# Shaping a minibinder against a Bacteroidota histidine kinase

A tryptophan, with the largest side chain a protein can offer, stands on a helix near the C-terminal end of our target. The target is a histidine kinase from Bacteroidota, possibly just one domain of it, and the binder is a 64-residue minibinder.

Target sequence: MPVSQPLDTIKTNFNRAKLLIVEDNLDHWMIMKKAMDQCLAEVTPVLATTAQQAITMLNEWHCQEWDAPKLILLDLYLPERTDGWALLRQIKNQPSPCNQIPVIILSTSNDSTDIADSYQLGSSSYIVKPNEFSGWLAYFKELRTYWWETVTLPPLQFSV

Starting binder: MEIEEVRVEVDDDYIRIYFRPKGFDEILSANYYLSQLIEIFGTDNVERVAEAQVRMLRFTFSRL

In silico complex, binder last:
Amino acid sequence: MPVSQPLDTIKTNFNRAKLLIVEDNLDHWMIMKKAMDQCLAEVTPVLATTAQQAITMLNEWHCQEWDAPKLILLDLYLPERTDGWALLRQIKNQPSPCNQIPVIILSTSNDSTDIADSYQLGSSSYIVKPNEFSGWLAYFKELRTYWWETVTLPPLQFSV
Amino acid sequence: MEIEEVRVEVDDDYIRIYFRPKGFDEILSANYYLSQLIEIFGTDNVERVAEAQVRMLRFTFSRL
Repeated sequence: MPVSQPLDTIKTNFNRAKLLIVEDNLDHWMIMKKAMDQCLAEVTPVLATTAQQAITMLNEWHCQEWDAPKLILLDLYLPERTDGWALLRQIKNQPSPCNQIPVIILSTSNDSTDIADSYQLGSSSYIVKPNEFSGWLAYFKELRTYWWETVTLPPLQFSV
Repeated sequence: MEIEEVRVEVDDDYIRIYFRPKGFDEILSANYYLSQLIEIFGTDNVERVAEAQVRMLRFTFSRL
């Protein structure tokens, strides 16, 4: 069923979305960025290599609400596990809207305690880092499908 | 890993998804601010937003 709307408003809700990636391992960052460039090129990945850099960036974006990231991917080991948990708590203690941004934990651990603790602390999801590039591609392709399938685009008008 | 016992609660402020990863003794909850999900997805269709979140949870746990 077609719905008449200006074409330039249809595509803005997904494009140029910022994804904040908090990752101190530059090799892991480069693999993630390469995967996103290949299958999620619409988003802008932004790197913070320390918890402090992440908080500084979030505070700056708070003053410019239009520039805030839509998702945060947070490496649990920054460099230690306690640093990742501390950052998650700090993000969730920020004033609105920063505390509302979904946080996805990235970890090499599949320990059920770590998984459960992440949700208890308010993460939106927990991902075990893939061992291979193809695993990162699969994740970011699914993230693209997820966003794309749920974006309501009006159908083009078929009537006069 | 599969997730079981999926239940969705929606109120004016948030979506809460309860689920049990297979083999876990406890039910976990993923909590989302509805306004943030509407902004991410570009739609105010709450049922569709909740379905998308359940799909993403199933996908992420399938990789564990």

That tryptophan is target W147. The binder's first helix lies against it and reaches target Q100 and P102, while the second helix meets target Y139, E142 and Y146. The binder's strands cover target Y119 and S124.

Every structure and outcome described here is computed, not measured. Each round mutates the best design so far, called the template, and mutations are carried forward only when the variant ranks higher.

## Round 1: T60V

Binder T60, in the second helix, hydrogen-bonds to target S125 and rests against I127. Valine replaces its hydroxyl with a methyl group. The mutation is predicted to be neutral, so the template stays. V60 loses the hydrogen bond but still meets I127, suggesting that the bond adds little net benefit.

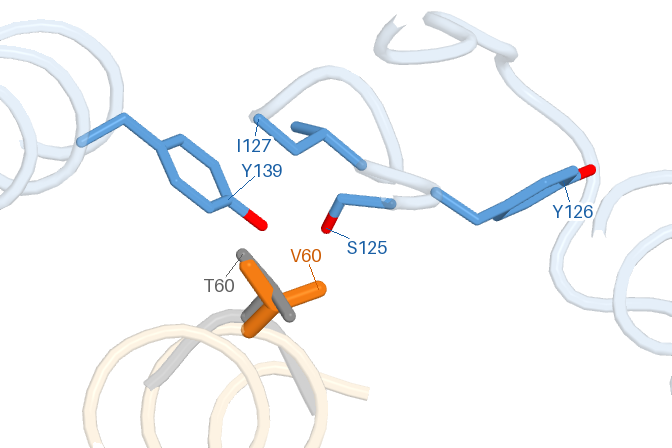
T60V beside target S125, I127 and Y139, with the old side chain gray, the new one orange and target residues blue. Here and below, any dashes link polar atoms that lie close in one sampled model; a bond that most other predictions lack is treated as absent in the text.

## Round 2: Y33I

On the binder's third strand, Y33 lies against target Q100. The isoleucine variant ranks lower. I33 still reaches Q100, but binder S35 loses its hydrogen bond to that residue. A flat ring may hold the glutamine in place better than a short, branched side chain does.

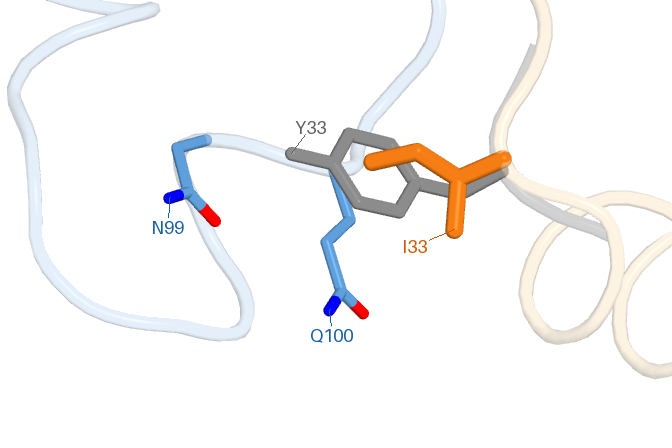
Y33I with target N99 and Q100.

## Round 3: Q36D

Binder Q36 also touches target Q100, from the first helix. With aspartate here, the modelled interface deteriorates. D36 only grazes target Q100 and I101, and the hydrogen bond from binder S35 again disappears. Aspartate is probably too short to pack well, and its charge is costly to shield from water.

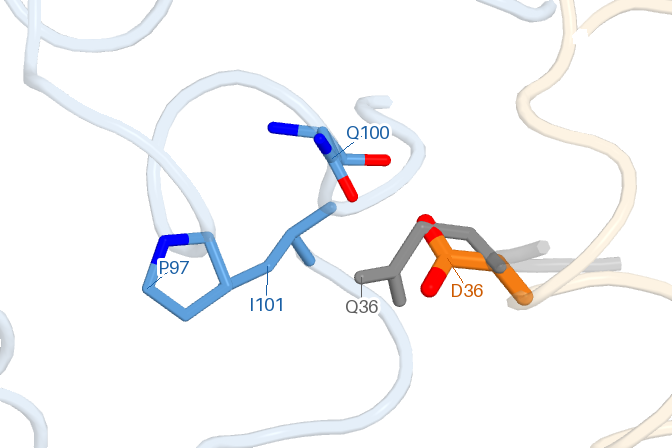
Q36D with target P97, Q100 and I101.

## Round 4: Q36M

The same binder glutamine, resting on target Q100, now becomes methionine. This variant is expected to be a stronger binder and becomes the template. M36 contacts both Q100 and I101 of the target, so a long, flexible, nonpolar chain seems to suit this patch. Elsewhere, binder R48 gains a hydrogen bond to the target T150 backbone, and binder R55 takes over from A52 and Q53 against target Y146.

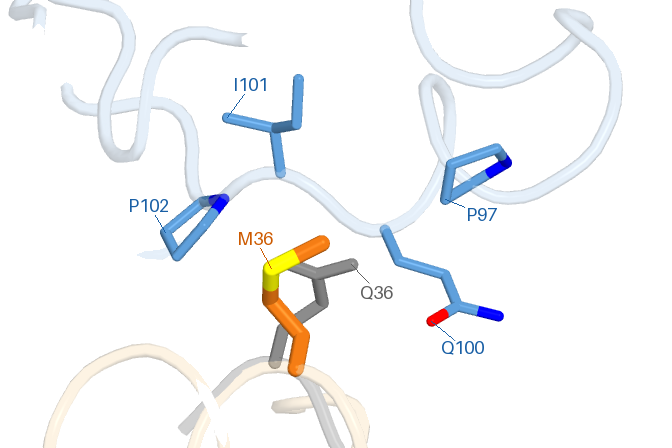
Q36M with target P97, Q100, I101 and P102.

## Round 5: L64K

L64, the binder's C-terminal residue, sits against target V128. Lysine is predicted to be deleterious. K64 hardly reaches the valine, and the likely cost is the loss of a hydrophobic contact as the charged chain seeks water.

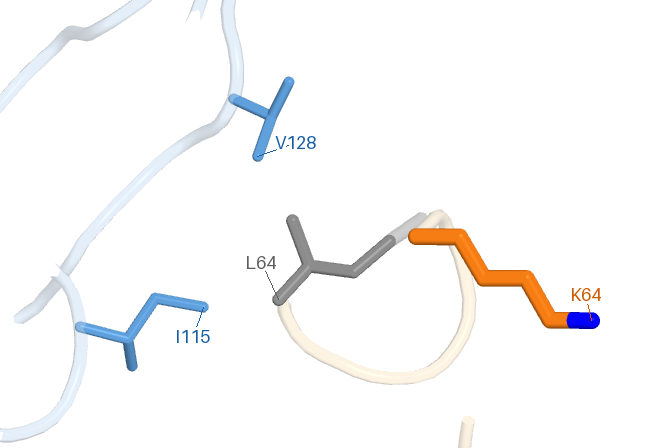
L64K with target I115 and V128.

## Round 6: V8W/S29L/M56I

Binder V8, on the first strand, has no lasting target contact, and S29, on the third, brushes target Y119. Binder M56, in the second helix, nestles among target E142, L143, Y146 and W147. The triple mutant ranks far lower. It cannot be placed reliably on the target, so there are no new contacts to read. Branching at 56 or crowding at 29 could be responsible, but the three mutations are not separated.

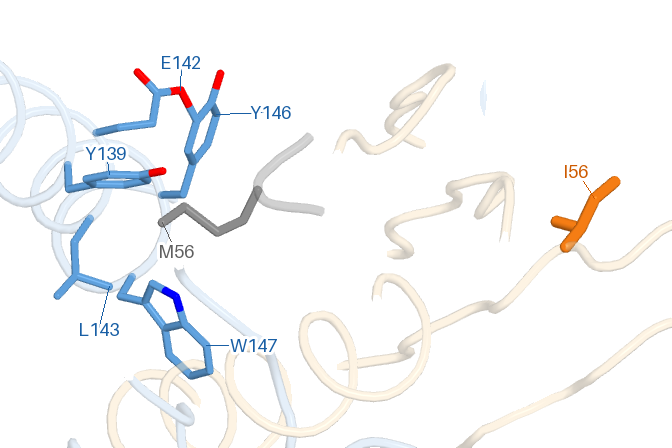
M56I laid onto the template's pose, with target E142, L143, Y146 and W147.

## Round 7: F41E

F41, in the binder's first helix, leans on target W147. Glutamate leaves the ranking about the same and is not kept. E41 still touches W147, adds packing and a hydrogen bond with target T150, and bonds through its backbone to target N13. These polar contacts may compensate for the missing ring.

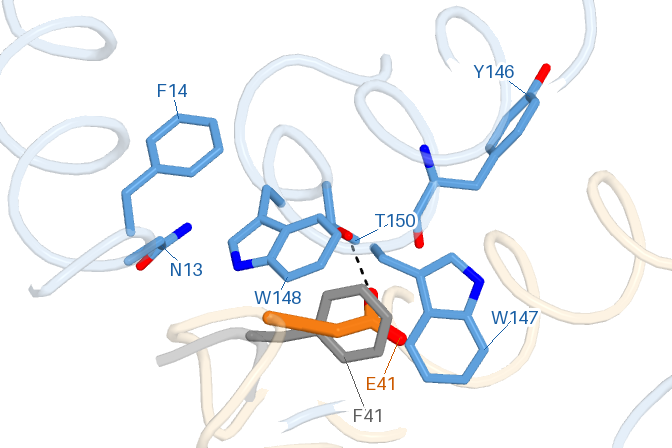
F41E with target N13, W147 and T150.

## Round 8: M36L

Binder M36 covers target Q100 and I101, and leucine offers similar hydrophobicity in a branched shape. The result is a poorer predicted binder. L36 keeps both contacts and adds target P102, but binder I40 loses P102 and binder S35 loses its bond to Q100. The branch may displace neighbours that methionine accommodates.

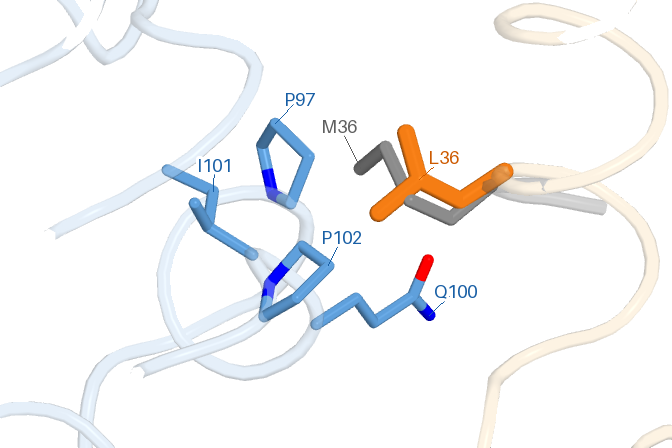
M36L with target Q100, I101 and P102.

## Round 9: V49I

V49, in the binder's second helix, makes no consistent contact with the target. Isoleucine ranks level with the template, which is retained. I49 merely skims target V151, probably too lightly to matter.

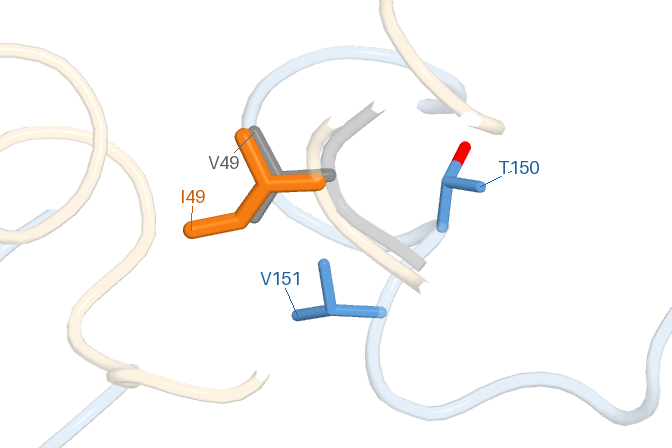
V49I with target T150 and V151.

## Round 10: R48W

From the second helix, binder R48 hydrogen-bonds to the backbone of target T150 and L153 and lies along V151 and L153. The tryptophan variant is expected to be a much weaker binder, and no dependable binding arrangement emerges. Arginine's flexible chain and multiple donors suit backbone carbonyls, a role that a rigid indole with one donor probably cannot fill.

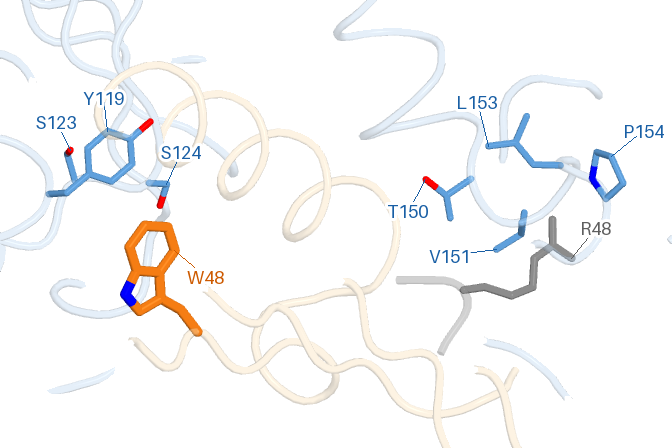
R48W laid onto the template's pose, with target T150, V151 and L153.

## Round 11: R63P

Binder R63 ends the second helix, lightly touching target G135 and A138. With proline, the design ranks lower. P63 has no stable target contact, and neighbouring binder L64 lets go of target V128. Proline's constrained backbone may redirect the binder's tail.

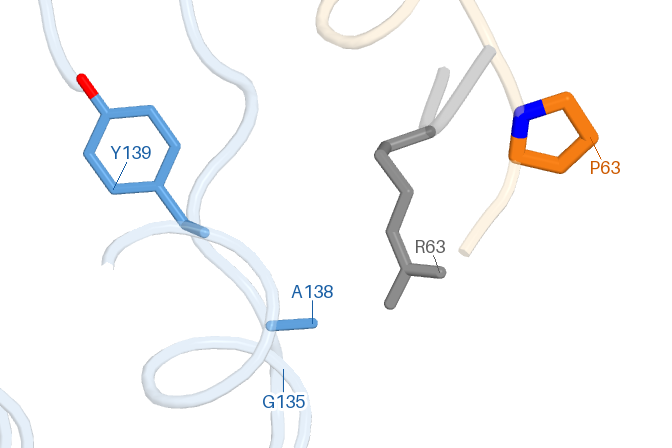
R63P with target G135, A138 and Y139.

## Round 12: N31T/E51W/R63V

Binder N31, on the third strand, grazes target S124. In the second helix, E51 contacts target L156 and R63 brushes target G135 and A138. Together the mutations are predicted to be neutral, and none is kept. T31 remains marginal, W51 meets target F158 instead of L156, and V63 makes no lasting contact. These look like even trades at the rim, and they suggest that the loss with R63P comes from proline itself.

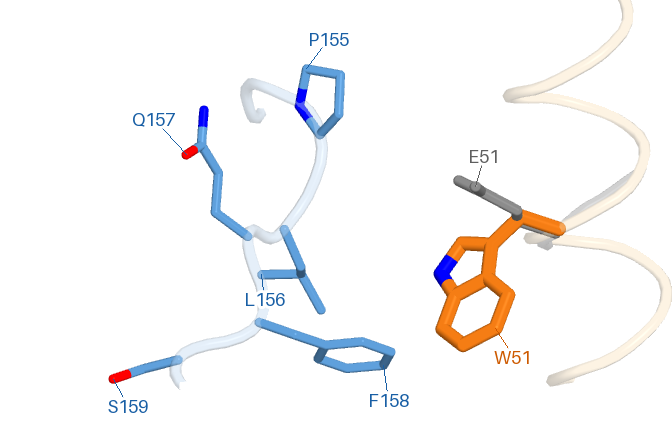
E51W with target L156, Q157 and F158.

## Round 13: R55M/M56V/F61Y

All three positions lie in the binder's second helix. R55 hydrogen-bonds to target Y146 and touches L156, M56 sits against the target helix from E142 to W147, and F61 contacts target I115 and Y119. The modelled interface deteriorates sharply, leaving no trustworthy placement. As in round 6, position 56 receives a β-branched residue, which is suggestive, but either accompanying mutation could also be responsible.

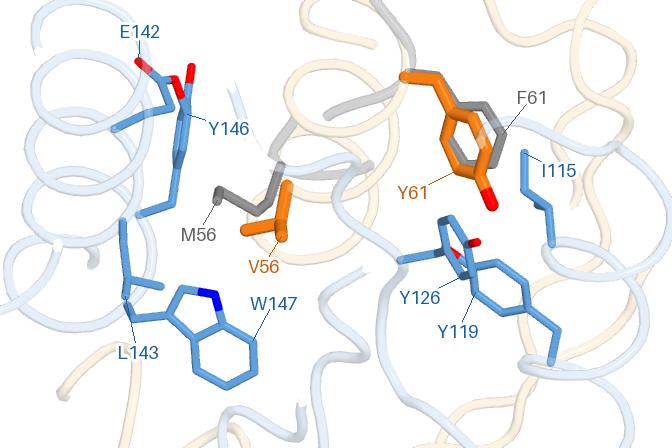
M56V and F61Y laid onto the template's pose, with target I115, Y119, Y146 and W147.

## Round 14: F41Y

Tyrosine adds a hydroxyl to binder F41, the ring beside target W147. The mutation is predicted to be deleterious. Y41 keeps W147 and adds target V151, and binder L64 gains contacts, while binder L28 loses target Y119. The contacts do not clearly explain this result, and since glutamate is tolerated here, neither does polarity alone.

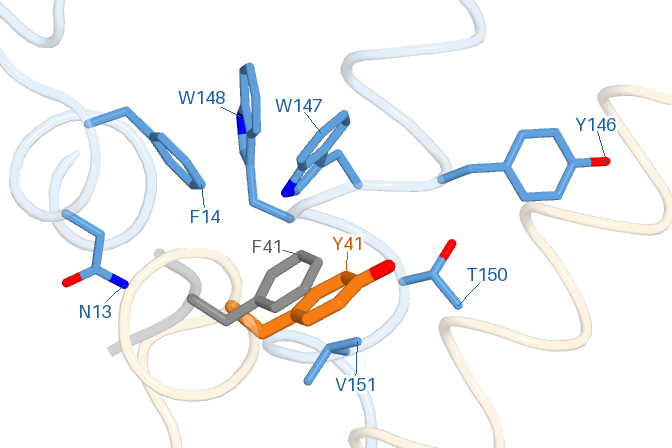
F41Y with target W147, T150 and V151.

## Round 15: S29D

Binder S29 makes only glancing contact with target Y119. Aspartate gives a far poorer predicted binder, with no reliable position on the target. Perhaps this strand lies too close to the target to admit a larger or charged group. That would also fit the S29L combination in round 6.

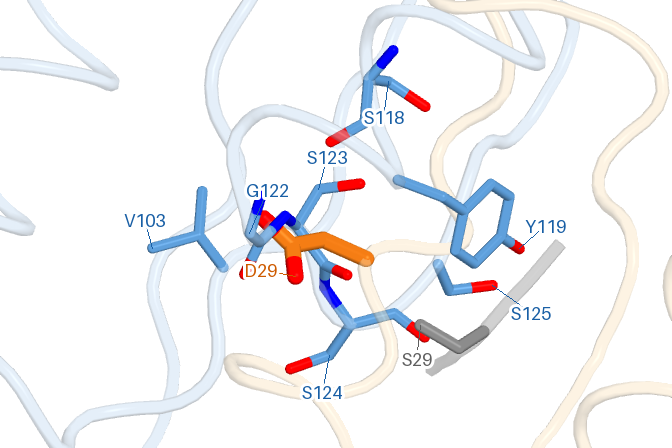
S29D laid onto the template's pose, with target Y119, S123 and S124.

## Round 16: S35P/I38G/Q53L

In the binder's first helix, S35 hydrogen-bonds to target Q100 and I38 has no persistent target contact. In the second, Q53 rests on target W147. The combination ranks higher and becomes the template.

P35 gives up its target contact, but binder Y14 now packs against Q100 and hydrogen-bonds to it. G38 just brushes target N13, L53 stays on W147, and the binder L64 backbone bonds to target N110. Leucine may suit the indole better than glutamine, or the first helix may settle differently. No single mutation can take the credit.

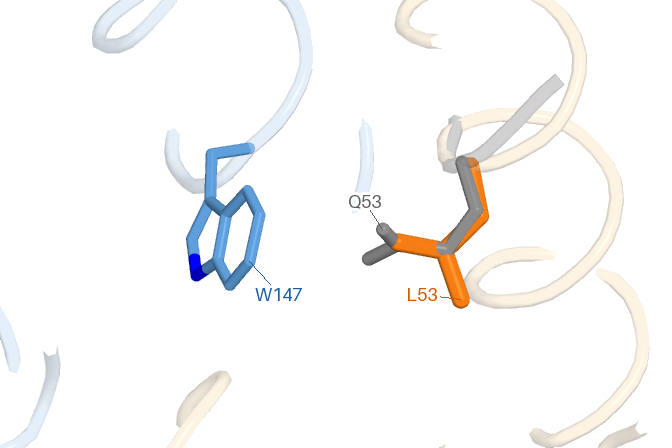
Q53L with target W147.

## Round 17: M56F

In this template, binder M56 contacts target E142, L143 and Y146. With phenylalanine the modelled interface improves, and the mutation is carried forward. F56 keeps those partners and also reaches target I104 and W147. The broad ring probably fills this largely hydrophobic hollow more completely, whereas isoleucine and valine would offer less reach.

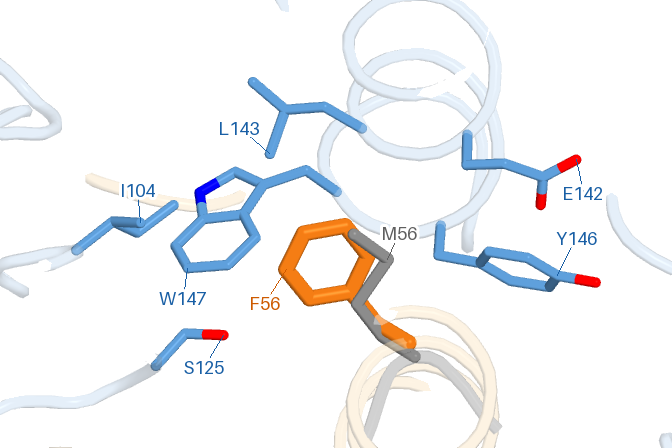
M56F with target I104, E142, L143, Y146 and W147.

## Round 18: R55W

Binder R55 lies against target Y146. The tryptophan variant is expected to be a weaker binder. W55 still meets Y146, while binder Y32 loses contact with target P102. The bulky ring may shift the binder's seating, though the local contacts offer no clear explanation.

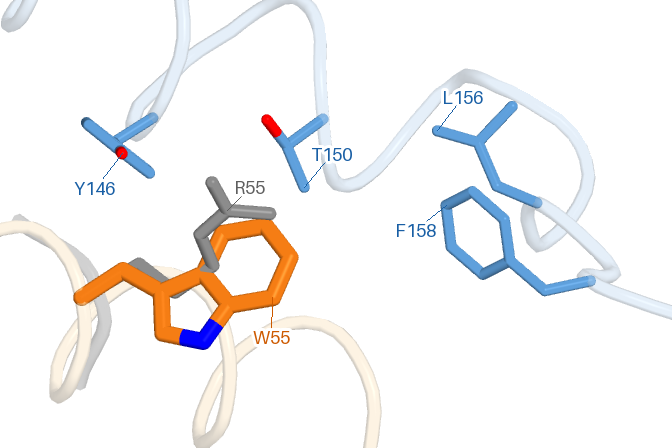
R55W with target Y146, T150 and L156.

## Round 19: L28M/A30L/F41M

On the binder's third strand, L28 touches target A116 and Y119, and A30 touches target Y119 and S124. Binder F41 leans on target W147. This variant ranks far lower and is set aside.

All three replacements keep those partners, and M41 adds target T150 and a backbone hydrogen bond to target N13. However, binder Y14 and Y32 lose their packing against target Q100 and P102, respectively, and binder E26 loses its hydrogen bond to target Q120. Leucine at 30 might wedge the sheet outward, but its effect is not isolated.

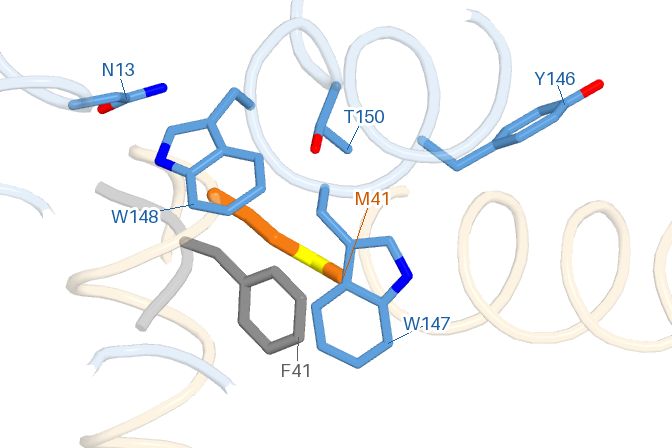
F41M with target N13, W147 and T150.

## The design with S35P/Q36M/I38G/Q53L/M56F

The best design is the template from round 17. It ranks far higher than the starting binder, and its interface is predicted with confidence.

Final binder: MEIEEVRVEVDDDYIRIYFRPKGFDEILSANYYLPMLGEIFGTDNVERVAEALVRFLRFTFSRL

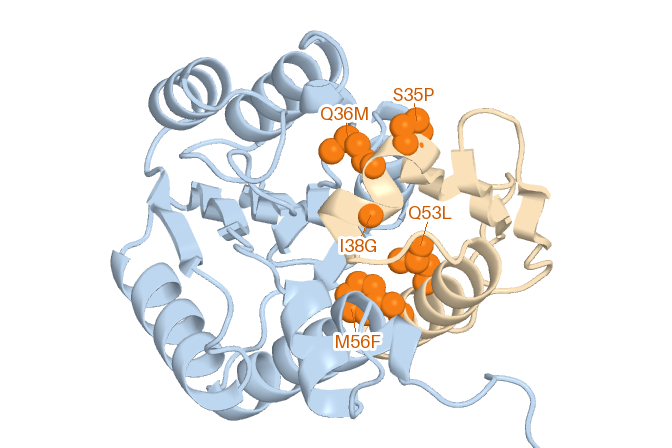
The whole final complex, with the target pale blue, the binder pale orange and side chains that differ from the start as orange spheres.

## What this target wants from a binder

The predictions favor a hydrophobic centre around target Y146 and W147, with phenylalanine at binder position 56 and I40 and L53 alongside. Beside target Q100, they favor flexible methionine at binder 36 over glutamine, aspartate or leucine, and tyrosine over isoleucine at 33. Every template also gives Q100 a hydrogen-bonding partner.

At the edges, the preferred binder residues are arginine at 48, bonding to the target backbone, and nonpolar leucine at 64, against target V128. Binder F19, L28, A30 and F61 cover target Y119, although none is tested alone.

The models argue against aspartate at binder 29, tryptophan at 48 or 55, tyrosine at 41, proline at 63 and lysine at 64. More tentatively, since the evidence comes from combined mutations, they favor keeping positions 29 and 30 small and avoiding β-branched side chains at 56.